# Mutating a minibinder against a Vanrija thioesterase domain-containing protein

Target sequence: MSQQATTADNEFLQRSIGTRGFGSNANITNKLIFVSHDPVPELNAKGGRTVPTPWKAVFAGKVTSDWCNPFGTMHGGCAAWLTDELTCSAVEFLSTPDWWGMPTPGGVSLNIDTTYYYAVPNGANLRIVVTIDRISGTLANVQAEFTDADSGLVYVIGKHIIAWRAAKKKSAKL

Starting minibinder: SPLTENELDYIDHMGFLLDRWYGKGATDDQLDTYIDNVADFLFGDGDPDDDSDEVKAKKAATVARLRALQAYYRSR

Backbone model:
């Protein structure tokens, strides 16, 4: 069952996005809200989490002129960046020291794919639903669906394929 | 400090994650291993005897800062 995100979850979001560098983080990160998420699974025997899929996290944000192209609609590159950042943040939210936490944000992007159905107007209230469709210790397929929070119109669907190395185990000392 | 501003920002985020993982049941052994992995990610995972004095200093500063952040978060 989906759970309301806490103040601590929102602090996590701001820290997760704010430390990745690329782009105008201050103008985007401080305008995103972590709304809700599915329950966080308990640790498994391998020190990670067995995530029941589909697993969802919901974010919200209002489009501002800083996000837009000269024609006053959200830049396609901004949507791709949000896809990358929010799908990574959802996985990092579930991370442990052994799985999906190294390096920050962890892993290597194998593919980022965005499909644009409608132009997103300046001032739109976005609802962004991140769905983890599949995740193992080393691979994830994650989707971001951008909808208008007021009308329900689907603007953009982004997809991200992320890979990690297997977690290192502490070696016995000789 | 031998660390750059970007390195410090990354390390401070990892300190936050260490505390989050601790609060969710991560063991000290898991956290110790992770701290070493961060230093190696930033500055090289080769033979430590081959590390330059500069790399050794940066790795030591990274570990020290993560330990200080652990203590800070656990005390508040």
């Amino acid at each position: 069952m989906s759970q309301q995100a806490t103040t601590a979850d929102n602090e996590f979001l701001q820290r997760s996005i704010g430390t990745r560098g690329f782009g105008s983080n201050a103008n985007i990160t401080n305008k995103l809200i972590f709304v809700s998420h599915d329950p966080v699974p308990e640790l498994n025997a391998k020190g990670g989490r067995t995530v029941p899929t589909p697993w969802k996290a919901v974010f919200a944000g209002k489009v501002t002129s800083d996000w837009c192209n000269p024609f006053g609609t959200m830049h396609g590159g901004c949507a791709a960046w949000l896809t990358d950042e929010l799908t990574c943040s959802a996985v990092e939210f579930l991370s442990t020291p052994d799985w999906w936490g190294m390096p920050t944000p962890g892993g290597v992007s194998l593919n980022i794919d965005t499909t644009y159905y409608y132009a997103v107007p300046n001032g739109a209230n976005l609802r962004i639903v991140v769905t983890i469709d599949r995740i193992s210790g080393t691979l994830a397929n994650v989707q971001a669906e951008f909808t208008d929070a007021d009308s329900g119109l689907v603007y953009v669907i982004g997809k991200h394929i992320i890979a990690w190395r297997a977690a290192k185990k502490k070696s016995a000392k000789l | 400090s031998p660390l750059t501003e970007n390195e410090l920002d990354y390390i401070d985020h990892m300190g936050f994650l260490l505390d989050r993982w601790y609060g969710k049941g991560a063991t000290d052994d898991q956290l110790d291993t992770y701290i070493d992995n961060v230093a190696d990610f930033l500055f090289g995972d080769g033979d430590p005897d081959d590390d330059s004095d500069e790399v050794k200093a940066k790795k030591a500063a990274t570990v020290a800062r993560l330990r200080a952040l652990q203590a800070y978060y656990r005390s508040r």

All structures and binding outcomes here were predicted by computer, and none was measured in an experiment.

## p.His13Asp and p.Asp29Leu

The binder's His13, in helix 1, packed against the target's Arg15, Ser16 and Thr19 and hydrogen-bonded to Glu92; its Asp29 had no steady contact. With both replaced, predicted binding was reduced. Asp13 formed a salt bridge with target Arg15 and a hydrogen bond to Thr19, while Leu29 reached Ala172. These gains may not have repaid losing the bond to Glu92, an awkward partner for another acid.

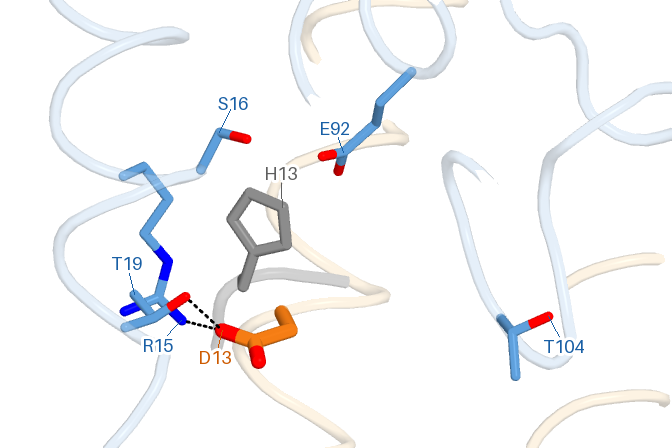
The p.His13Asp site near target Arg15, Thr19 and Glu92, with the old side chain gray, the new one orange and target residues blue. Each close-up shows one of several predicted models, with close polar atoms joined by dashes; a bond that most other predictions lack is treated as absent in the text.

## p.His13Gln and p.Tyr34Leu

Back on the starting binder, His13 changed along with helix 2's Tyr34, which rested on target Pro97 and Met102. Predicted binding was sharply reduced. No reliable pose emerged, so new contacts could not be read; removing rings from both helices may have cost too much packing.

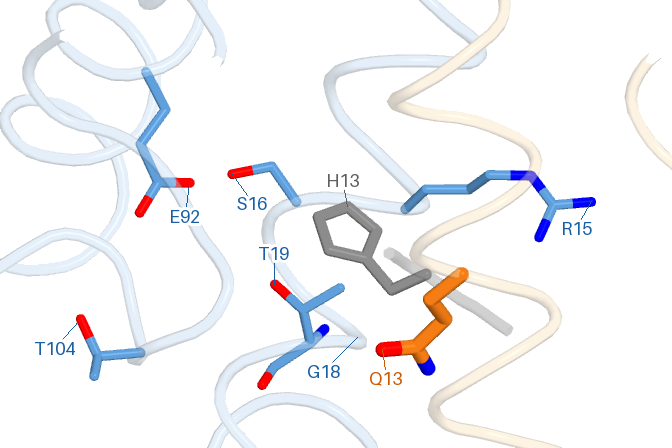
The p.His13Gln site with target Arg15, Ser16, Thr19 and Glu92.

## p.Phe16Asp and p.Trp21Lys

In helix 1, Phe16 lay against target Glu11, Phe12 and Arg15. The binder's Trp21 hydrogen-bonded to target Ser95 and also covered Thr96, Pro97 and Gly101. The pair greatly reduced predicted binding. The complex could not be placed confidently, plausibly because charged groups had replaced broad aromatic surfaces.

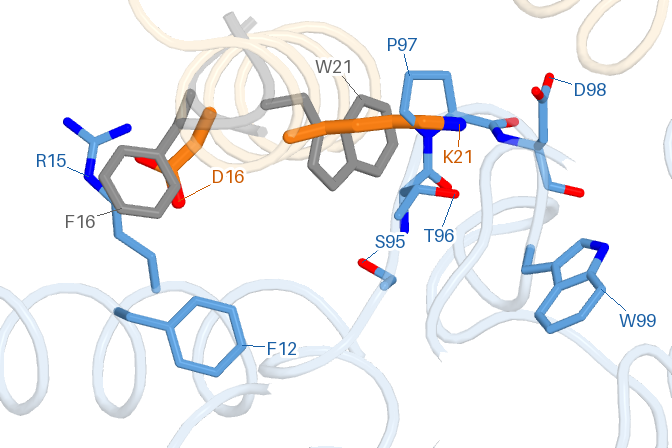
The p.Phe16Asp and p.Trp21Lys sites, laid onto the earlier pose, with target Phe12, Arg15 and Ser95 to Trp99.

## p.Tyr10Glu and p.Tyr34Gln

The binder's Tyr10 only grazed target Met102, Pro103 and Thr104, whereas Tyr34 packed on Pro97 and Met102. Predicted binding was essentially unchanged, and the starting design stayed. Glu10 made no lasting contact and Gln34 brushed target Met102. The pose shifted, bringing binder Met14 and Leu17 onto target Pro105, which perhaps compensated.

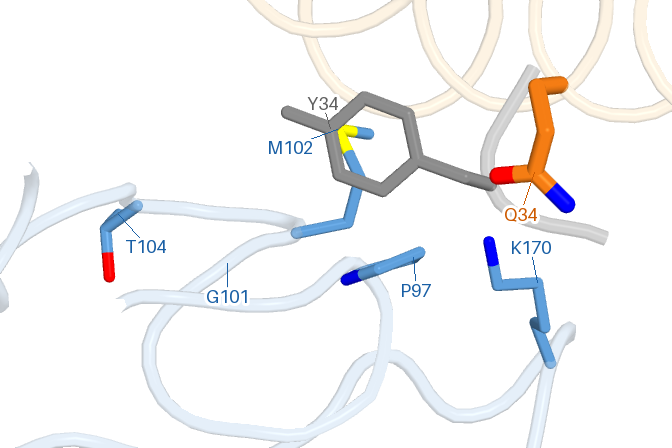
The p.Tyr34Gln site with target Pro97, Gly101 and Met102.

## p.Gly25Ser, p.Asp29Asn, p.Leu31Gln and p.Tyr73His

These binder positions were peripheral: Gly25, Leu31 and Tyr73 skimmed target Leu43, Pro97 and Arg15, respectively, and Asp29 held nothing steadily. Together the mutations reduced predicted binding. Ser25 hydrogen-bonded to target Arg49, while the others made no stable contact. Binder Trp21 lost a bond to target Ser95, though no single cause could be isolated.

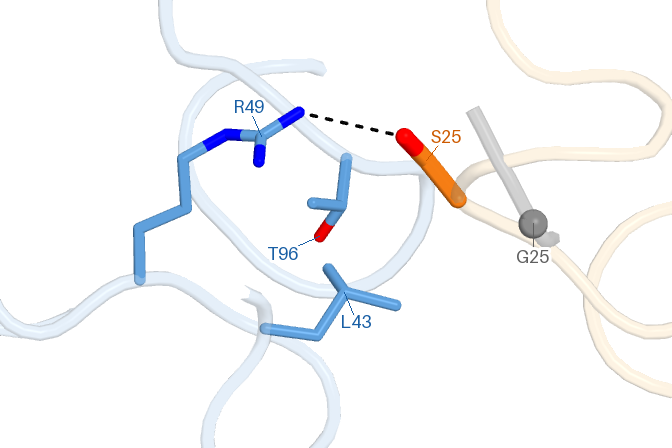
The p.Gly25Ser site with target Leu43, Arg49 and Thr96.

## p.Ala26Phe and p.Asp49Asn

Both mutations fell in binder loops, where Ala26 touched target Pro97 and Asp49 had no regular partner. Predicted binding improved, making this the best design so far. Phe26 spread across target Leu43, Thr96 and Pro97, while Asn49 stayed unengaged. Binder His13, Met14 and Leu17 also gained target Pro105. Broader nonpolar packing probably helped, although neither mutation was tested alone.

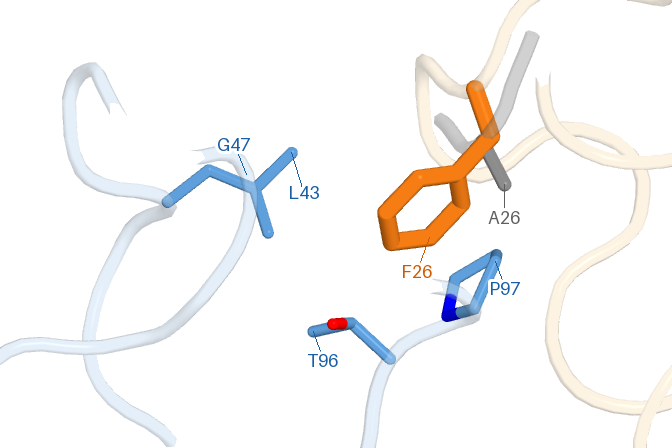
The p.Ala26Phe site with target Leu43, Thr96 and Pro97.

## p.Asp12Ser, p.Phe26Tyr, p.Asp36Pro and p.Asp45Asn

Here the newly placed Phe26 changed along with three binder aspartates. Asp12 grazed target Arg15, Asp36 packed on Lys170, and Asp45 formed a salt bridge with Lys168. The result was reduced predicted binding. In a shifted pose, Ser12's backbone bonded to target Arg15, and Tyr26 kept Pro97 and bonded to Gly47's backbone. Pro36 lost contact and Asn45 barely reached target Lys168. Removing acids beside lysines could have hurt, as could putting proline into helix 2.

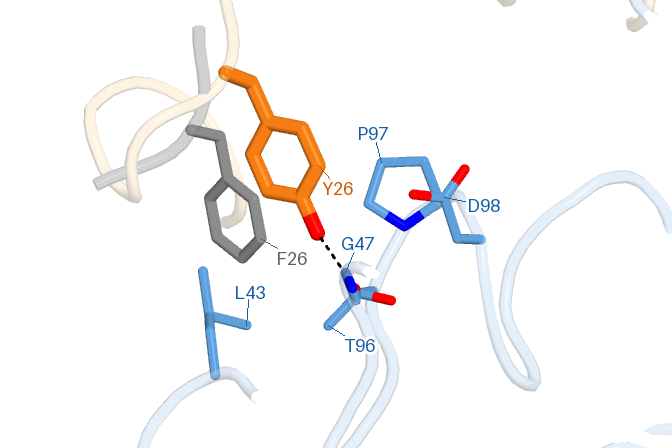
The p.Phe26Tyr site with target Leu43, Gly47 and Pro97.

## p.Leu18Phe and p.Ala39Leu

Neither Leu18 in helix 1 nor Ala39 in helix 2 steadily touched the target. Enlarging them left predicted binding about unchanged, so neither mutation was kept. The new residues also stayed off the interface. As the pose moved, binder Phe26 lost its packing while Trp21 regained its bond to target Ser95, possibly an even trade.

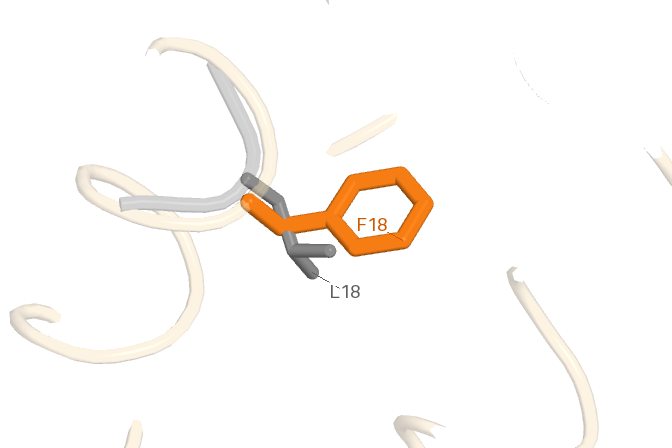
The p.Leu18Phe site, with no target residue close enough to draw.

## p.Glu5Asp, p.Gly15Ala, p.Asn37Gln and p.Val55Thr

Of these binder residues, only Asn37 reached the target, lightly touching Met102 and Lys168. Predicted binding was improved, and all four mutations entered the best design so far. The pose shifted, and Asp5 formed a salt bridge and a backbone hydrogen bond with the target's Arg20. Gln37 brushed target Met102; Ala15 and Thr55 had no steady partners. The charge pairing may have contributed, and alanine may have steadied helix 1. Binder Phe26 lost target Leu43 and Thr96, so that packing appeared dispensable.

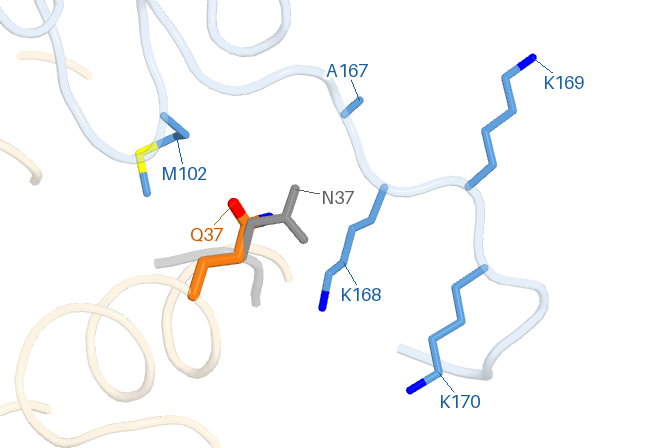
The p.Asn37Gln site with target Met102, Ala167 and Lys168.

## p.Asp9Tyr and p.Trp21Ser

The binder's Asp9 now paired with target Arg20, and Trp21 bonded to Ser95 while covering the loop out to Met102. Replacing them brought a large reduction in predicted binding. In the rearranged complex, Tyr9 just reached target Pro105, and Ser21 made only glancing contacts, including Ser95 to Pro97. Serine probably could not fill tryptophan's space, though the lost salt bridge may also have mattered.

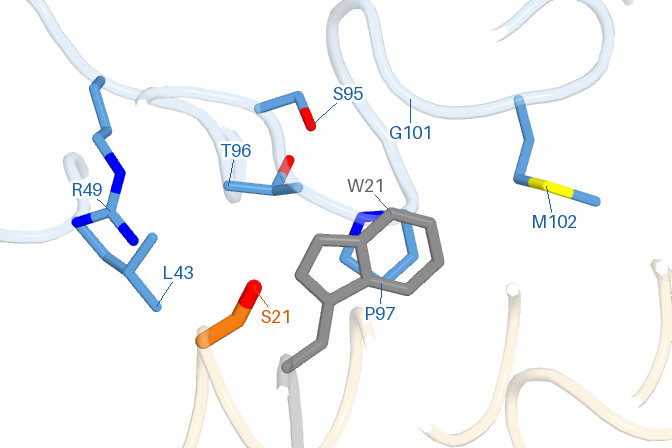
The p.Trp21Ser site with target Ser95, Thr96, Pro97 and Met102.

## p.Tyr10Glu and p.Phe16Met

By this stage, binder Tyr10 hydrogen-bonded to the backbone of target Pro103, and Phe16 still packed on Glu11, Phe12 and Arg15. Predicted binding came out reduced. Glu10 had no steady partner, and Met16 kept target Phe12 and Arg15 but not Glu11. Flexible methionine may have fitted less well than a ring. Glu10 had been tolerated earlier, but Tyr10 then had no such bond to lose.

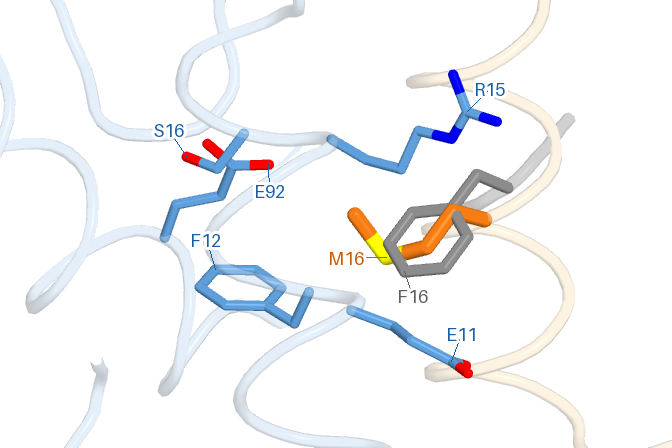
The p.Phe16Met site with target Glu11, Phe12 and Arg15.

## p.Asn49Asp and p.Gln70Tyr

One mutation restored the binder's original Asp49, and the other replaced Gln70 in helix 3; neither position had a steady target contact. This combination improved predicted binding and became the best design so far. Both new residues remained off the interface. Elsewhere, binder Asp12 gained a salt bridge with target Arg15, and binder Tyr34 a hydrogen bond to target Asp98. The contacts did not reveal how the mutations brought this about.

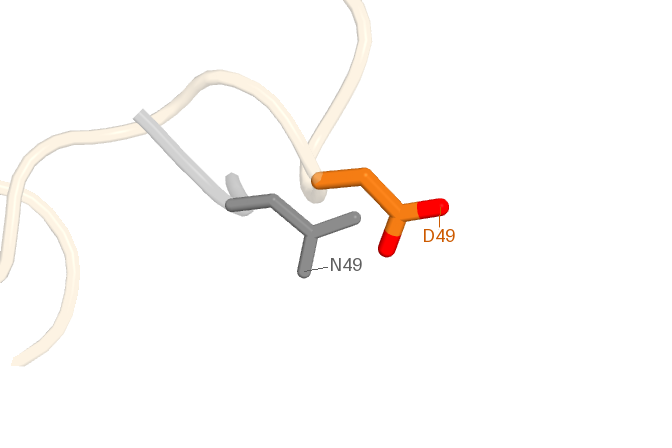
The p.Asn49Asp site, with no target residue within drawing range.

## p.Ala15Gly and p.Thr33Asp

The binder's Ala15 and Thr33, in helices 1 and 2, made no lasting target contacts. Predicted binding was reduced by their replacement. Gly15 and Asp33 made none either, but binder Asp12 and His13 lost target Arg15. Glycine and aspartate both tend to weaken helices, which might explain an indirect effect.

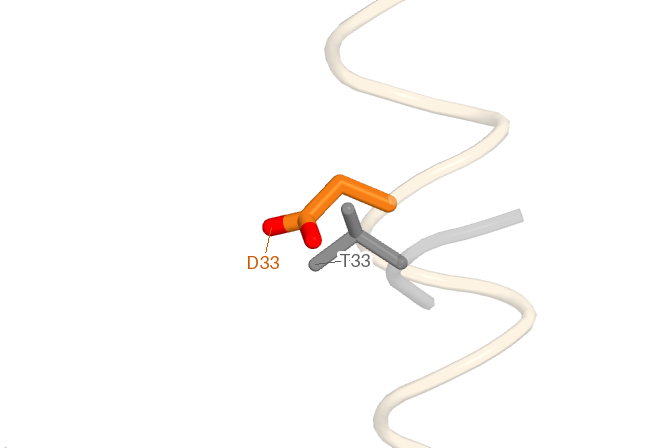
The p.Thr33Asp site, with no target residue near enough to show.

## p.Tyr34Phe and p.Arg76Lys

Binder Tyr34 packed on target Pro97, Asp98 and Met102, hydrogen-bonding to Asp98. The terminal Arg76 formed a salt bridge with target Glu11, though it sat near the like-charged Arg15. These conservative mutations reduced predicted binding. Phe34, lacking the hydroxyl, retained only target Met102, and Lys76 had no stable partner. Either loss could have mattered; the earlier tolerance of Gln34 came in a design without the Asp98 bond.

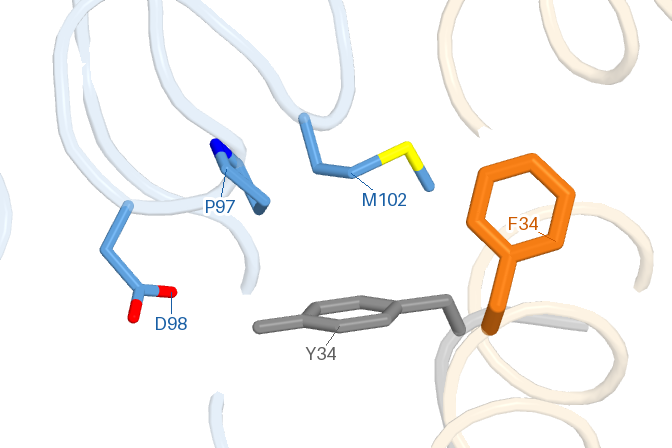
The p.Tyr34Phe site with target Pro97, Asp98 and Met102.

## p.Asp5Glu, p.Phe26Ala, p.Gln30Glu and p.Gln37Asn

Three of these mutations restored starting residues. Binder Asp5 packed on target Arg20, Phe26 grazed Pro97, Gln37 rested on Ala167, and Gln30 lacked a steady contact. Again, predicted binding was reduced. Glu5 formed a salt bridge with target Arg20, Ala26 lost contact, Glu30 skimmed Lys173 and Leu174, and Asn37 packed on Met102. Binder Asp12 and His13 both lost target Arg15, which may have outweighed the new charge pair.

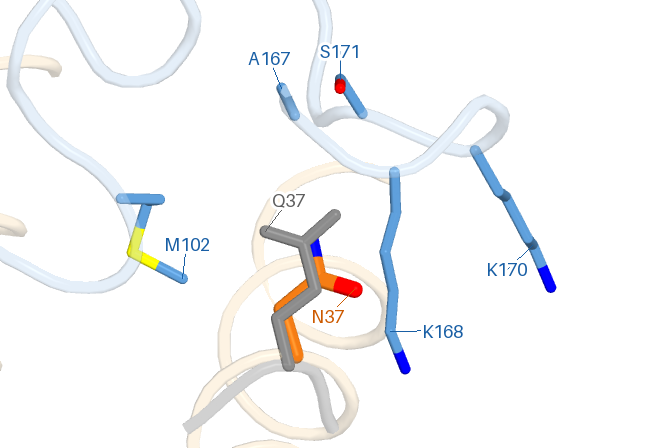
The p.Gln37Asn site with target Met102 and Ala167.

## p.Arg20Thr and p.Arg76Glu

The binder's own Arg20 lay against target Phe12 and Phe93 and hydrogen-bonded to Phe93's backbone, while its Arg76 paired with target Glu11. Predicted binding was severely reduced. Thr20 reached only target Phe12. Glu76 paired with target Arg15 instead of Glu11, and binder Asp12 lost its own bridge to that arginine. Threonine was probably too short to replace arginine, though the charge reversal may have shared the cost.

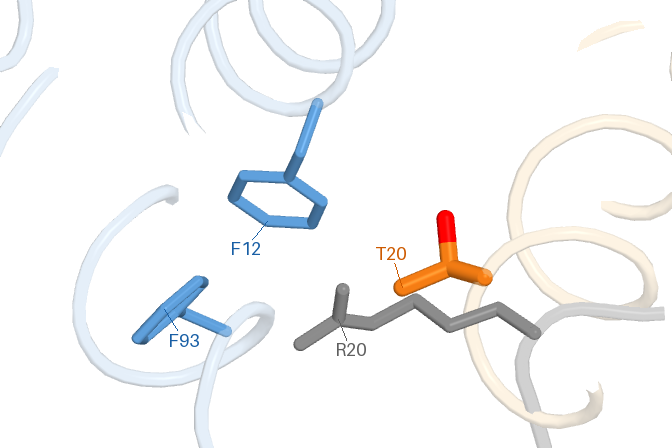
The p.Arg20Thr site with target Phe12 and Phe93.

## What the target wanted from a binder

The best design overall carried p.Glu5Asp, p.Gly15Ala, p.Ala26Phe, p.Asn37Gln, p.Val55Thr and p.Gln70Tyr. Its predicted binding was greatly improved over the start, with a confidently modelled interface.

Final minibinder: SPLTDNELDYIDHMAFLLDRWYGKGFTDDQLDTYIDQVADFLFGDGDPDDDSDETKAKKAATVARLRALYAYYRSR

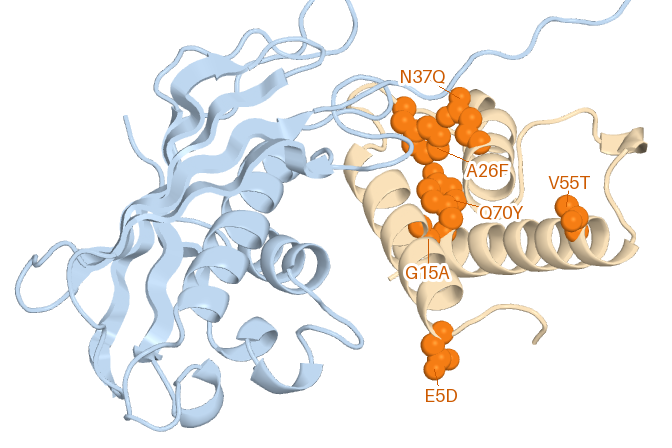
The final complex, with the target pale blue, the binder pale orange and side chains differing from the start as orange spheres.

The predictions favored large side chains along binder helix 1: aromatic Phe16 and long Arg20 against target Phe12, His13 bonding to target Glu92, and Trp21 across the target loop from Ser95 to Met102. Nonpolar binder Met14, Leu17, Val38 and Phe41 covered target Met102 to Pro105.

Around that core, they favored matched polar groups. The binder's acidic Asp9, Asp12 and Asp40 met target Arg20, Arg15 and Lys170, respectively, and its Arg76 met target Glu11. Binder Tyr10, Tyr34 and Tyr73 offered hydrogen bonds to target Pro103, Asp98 and Arg15.

Because mutations always came in groups, individual roles remained inferences. Still, the predictions argued against shrinking binder Trp21 or Arg20, replacing the rings at His13 and Phe16, putting proline or glycine into the helices, or giving up established packing for a new salt bridge.